The target is a DUF1566 domain-containing protein from Myxococcota.

Target sequence: MKRLLPRLVLGALAIAMPAAAAAPRDPPQYKFFDKDDPTIKDNFTLLEWDRRALITDATWAVADTSCSFLFGNTGRLPTIKELLTILDEDPHEKFEFGKIVFKMIDQDAFDGAQGTPVDLPYWTSTPAPDGKLWTLDFSTGAMVPKLATEKGNARCVR

Starting nanobody, numbered sequentially along the chain: QVQLVESGGGLAKPGGSLRLSCVATGTIDGGSPFGWYRQAPGKDRELVAEIARESKTNYADSVKGRFTISRDDAKNAVYLQMSDLKSEDTAVYYCNIYGIDYGRSHITPDQYWGQGTRVTVSS

All structures and effects described here come from computation, and none has been confirmed by experiment.

The first variant makes two changes in the binder's CDR3, S105F and T108S. The starting design has no reliable placement on the target, so neither original residue has contacts that can be assigned. The pair is computed to be unfavorable and is dropped. Adding an aromatic ring at 105 and removing a methyl group at 108 leaves the placement uncertain, with no contacts to explain the loss.

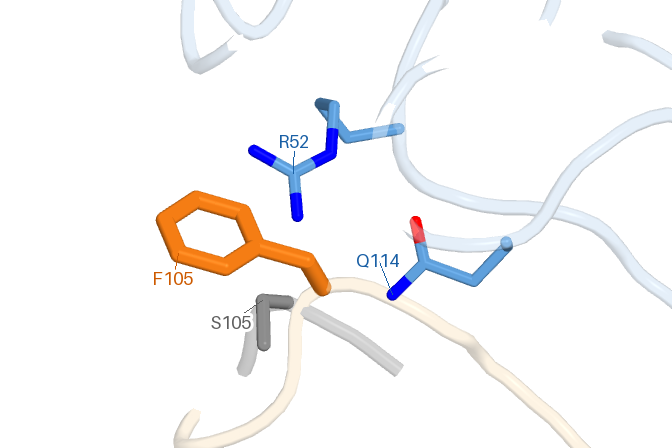
Binder change S105F near target R52 and Q114, with the old side chain in gray, the new one in orange and target residues in blue. In every panel, a dashed line is a polar contact in that particular model; the discussion ignores those that don't recur across predictions.

E50F replaces an acid in CDR2 with an aromatic ring, while I100V shortens a CDR3 side chain. Neither starting residue has a defined partner. The calculation disfavors this variant, whose position on the target also remains unresolved, and the starting design stays the current lead.

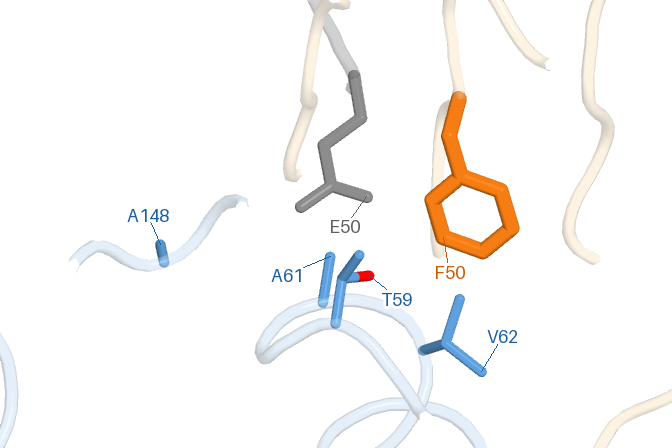
Binder change E50F with target T59, A61, V62 and A148.

P33F in CDR1, Y59R in CDR2 and P109L in CDR3 replace two prolines and a tyrosine whose contacts are unknown. Together they are expected to hurt. Removing prolines can loosen loops, but without a trustworthy complex that explanation is only a guess.

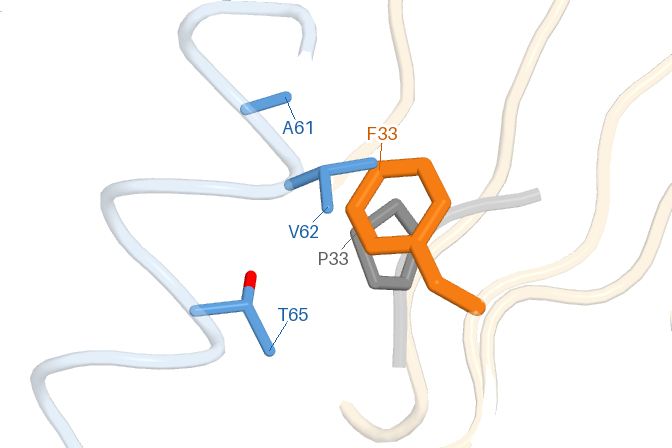
Binder change P33F with target A61, V62 and T65.

The next variant combines E50G and Y59L in CDR2 with Y102N in CDR3, again with no established contacts for the old residues. It is disfavored relative to the starting design. The binder gives up a charge and two aromatic rings without finding a clear site, and the effects cannot be separated.

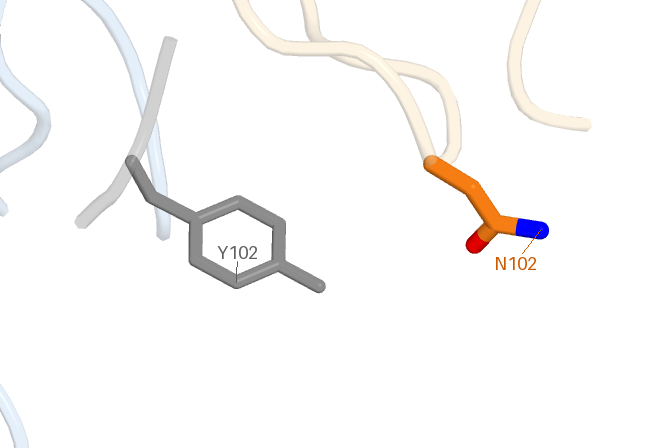
Binder change Y102N, with the old binder overlaid on the variant's pose and no target residue close enough to draw.

R53N and Y59N put small amides into CDR2, and Y102F removes a hydroxyl from CDR3. What the original side chains touch is uncertain. This set is computed to be unfavorable, and the modelled complex is too doubtful to suggest why. The current lead is still the starting design.

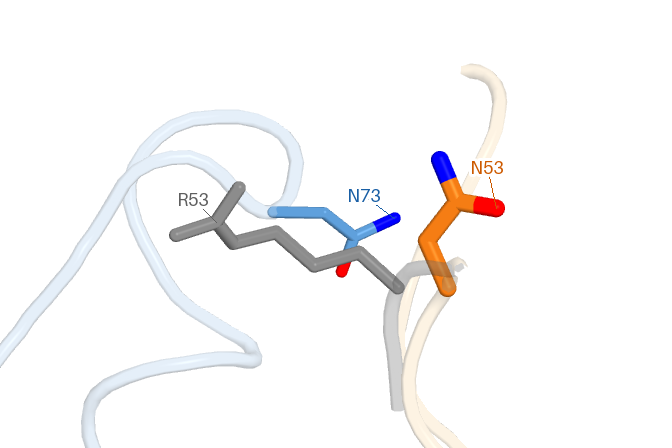
Binder change R53N near target N73, with the old binder overlaid on the variant's pose.

P33V in CDR1 and N58S in CDR2 exchange a proline and an asparagine, both without assigned partners, for a compact branched residue and a small polar one. The calculation favors the pair, and this variant becomes the current lead. The nanobody now has a credible placement: its V33 rests against A61, V62 and T65 on a target helix, while its S58 only grazes target A148 and T149. Valine plausibly suits this patch of methyl groups, which makes it the likelier contributor, although neither change is tested alone.

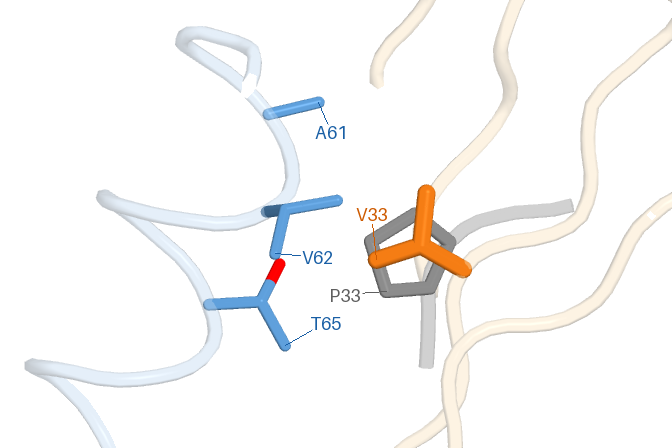
Binder change P33V with target A61, V62 and T65.

On that background, E50N and A52R alter CDR2 and Y98V alters CDR3. Binder E50 hydrogen bonds to target T59 and lies against T59 and A61. Binder A52 brushes target T65, and binder Y98 contacts target V62. The combination is expected to hurt badly, and the well-defined placement disappears. Shortening the side chains at 50 and 98 may remove support around the helix, though the bulky arginine could also contribute.

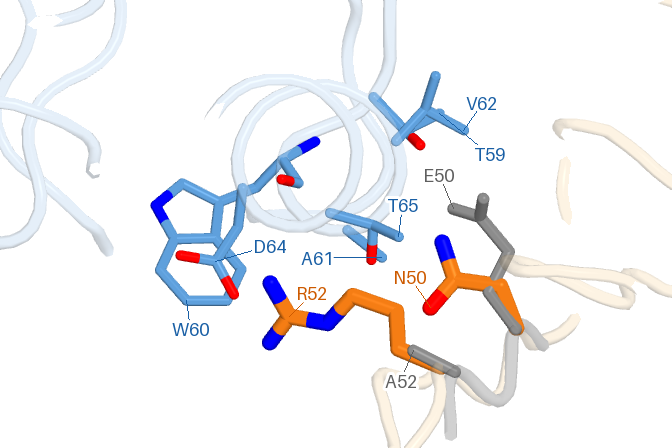
Binder changes E50N and A52R, overlaid on the earlier pose, with target T59, W60, A61, V62, D64 and T65.

G30T in CDR1 and R53D in CDR2 change two residues that each make glancing contact with target F69. The variant is computed to be unfavorable, and its contacts cannot be read reliably. Restricting a glycine backbone or reversing a charge might disturb the loops, but such light original contacts do not explain the result.

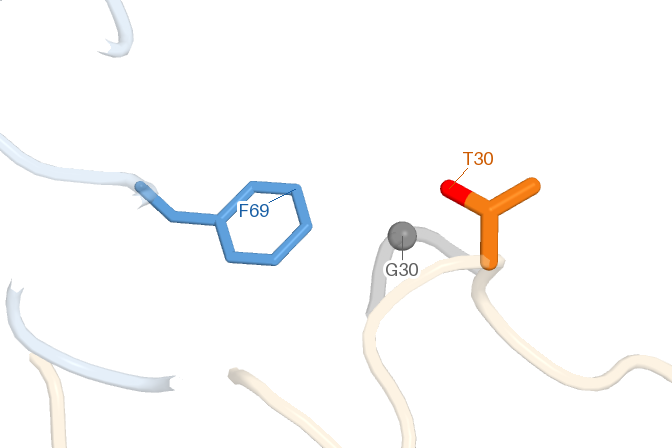
Binder change G30T, overlaid on the earlier pose, with target F69.

V33I adds a carbon to the CDR1 residue seated on target A61, V62 and T65. It comes with Y59M in CDR2, where the tyrosine just reaches target T149. The calculation strongly disfavors the pair and no longer settles on a binding position. One reading is that the fit against the helix leaves no room beyond valine, but the methionine may share or carry the blame.

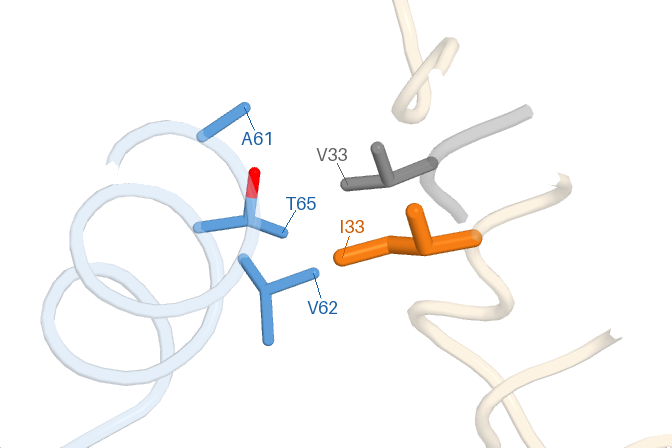
Binder change V33I with target A61, V62 and T65.

In CDR3, S105K and H106Y enlarge residues that lightly touch target R52 and L54, respectively. These changes are expected to hurt. The placement becomes uncertain, possibly because a lysine near target R52 brings like charges together, or because the tyrosine is hard to accommodate.

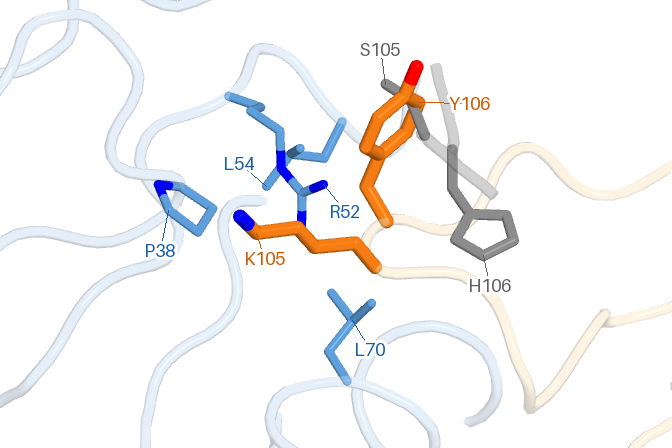
Binder changes H106Y and S105K, overlaid on the earlier pose, with target P38, R52, L54 and L70.

E50S shortens the CDR2 glutamate that hydrogen bonds to target T59 and leans on A61, while H106V replaces the CDR3 histidine skirting target L54. The result is computed to be highly unfavorable, with no dependable complex. Serine can form hydrogen bonds but probably lacks glutamate's reach. That would agree with the variant containing E50N, although other changes are present in both cases.

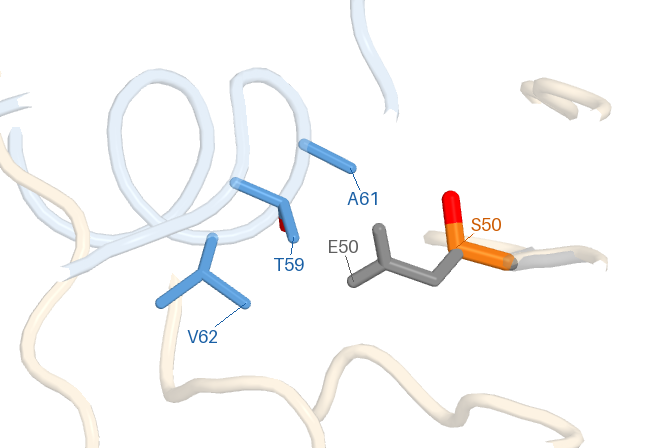
Binder change E50S, overlaid on the earlier pose, with target T59, A61 and V62.

R53V and S58L make CDR2 more hydrophobic. In the current lead, R53 has marginal contact with target F69, as S58 does with target A148 and T149. This variant is heavily disfavored by the calculation and cannot be placed with confidence. Leucine may crowd the target loop where serine fits, but the faint earlier contacts say little about why the loss is so large.

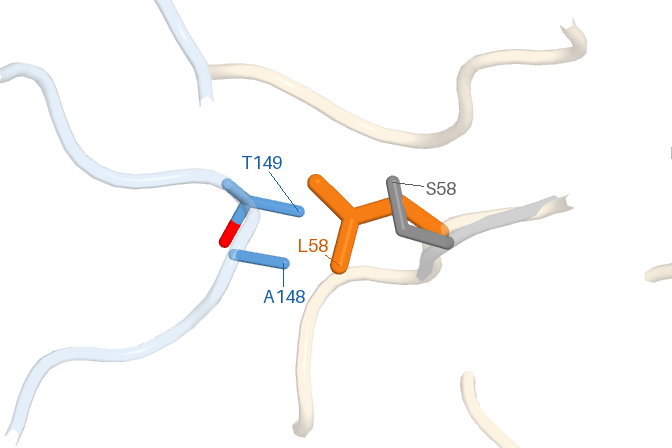
Binder change S58L, overlaid on the earlier pose, with target A148 and T149.

Y102L, S105G and P109I all fall in CDR3. Beforehand, Y102 lies against target L70, S105 grazes target R52, and P109 sits on target V62. The set is expected to help greatly, and all three changes join P33V and N58S in the current lead. Binder L102 now meets target F69 as well as L70, binder I109 keeps the contact with V62, and G105 lightly touches target R52 and A53. Unchanged binder residues also gain packing, I100 against target V62 and I107 against target S66. The likely reason is that a flexible glycine and the loss of a proline let the loop settle its aliphatic side chains along the helix. No single change can be given the credit.

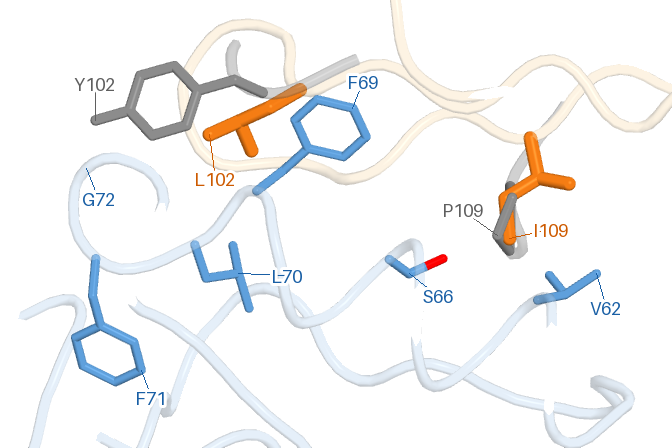
Binder changes Y102L and P109I with target V62, S66, F69, L70, F71 and G72.

V33L in CDR1 is combined with E50F and A52T in CDR2. The valine covers target A61, V62 and T65, the glutamate hydrogen bonds to target T59, and the alanine sits at the edge of target T65. The calculation disfavors this variant by a wide margin, and a reliable placement is lost. Phenylalanine cannot supply the side-chain hydrogen bond, and leucine may overfill the space at 33. Either explanation fits the earlier variants at these positions.

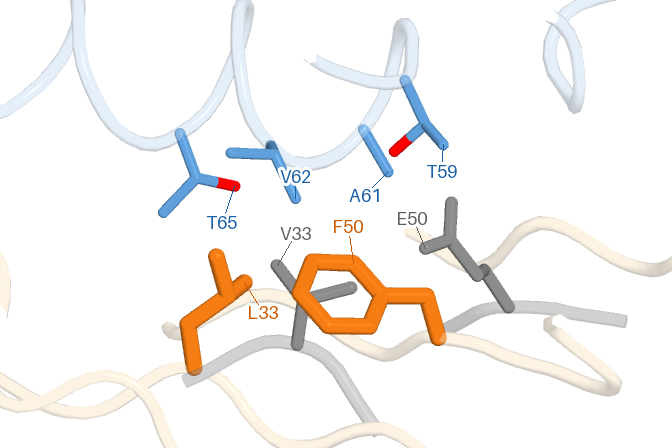
Binder changes V33L and E50F with target T59, A61, V62 and T65.

A52Q in CDR2 and G105D in CDR3 add polar side chains where the alanine skims target T65 and the glycine skims target R52 and A53. The pair is computed to be roughly neutral, so the current lead is kept. Binder Q52 rests on target A61 and hydrogen bonds to its backbone, as well as to target D64 and T65. Binder D105 lies against target R52, and binder I107 gains contact with target A53. The cost of stripping water from the new polar groups, or of losing glycine's flexibility, may cancel what these contacts add.

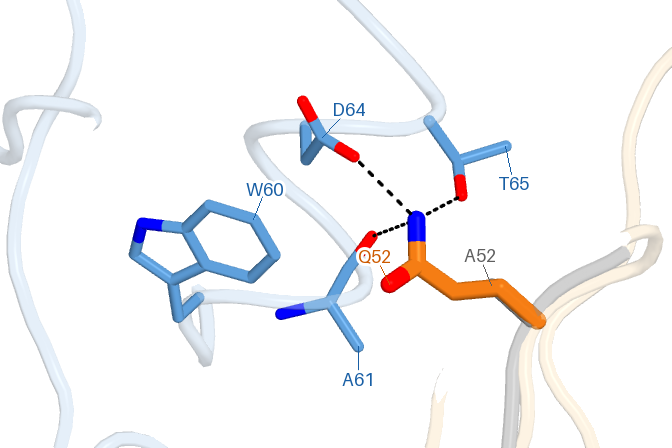
Binder change A52Q with target W60, A61, D64 and T65.

The best design overall carries P33V, N58S, Y102L, S105G and I at position 109 from P109I. It is computed to be far more favorable than the start, with moderate confidence in the predicted interface.

Final sequence: QVQLVESGGGLAKPGGSLRLSCVATGTIDGGSVFGWYRQAPGKDRELVAEIARESKTSYADSVKGRFTISRDDAKNAVYLQMSDLKSEDTAVYYCNIYGIDLGRGHITIDQYWGQGTRVTVSS

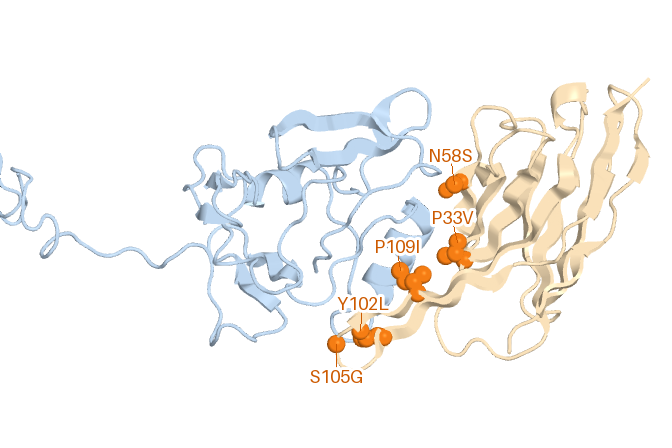
The whole final complex, with the target in pale blue, the binder in pale orange and side chains that differ from the start as orange spheres.

The predictions favor a binder that covers the target's helical face at A61, V62, T65, S66 and F69, plus neighboring L70, with mostly aliphatic side chains. Valine at binder position 33 fits against the A61 end. In CDR3, Y98 and I109 meet target V62, I100 runs along the helix, and L102 and I107 cover the end toward target L70. Polar contacts border this patch, with binder E50 hydrogen bonding to target T59 and binder K56 forming a salt bridge with target D64. Framework residues L47 and D61 add packing against target T149 and L147, respectively.

The calculations also favor keeping glutamate at binder position 50, a small serine at 58, and L102, G105 and I109 as a set. Variants that put anything larger than valine at 33, replace E50, or put phenylalanine or lysine at 105 are all disfavored. So are those that change binder R53, Y59 or H106, despite their light contacts. Each of these cautions rests on combined changes, so none is established for one position alone. Extra polar side chains at binder positions 52 and 105 can be tolerated, but the glutamine and aspartate pair brings no predicted gain in binding.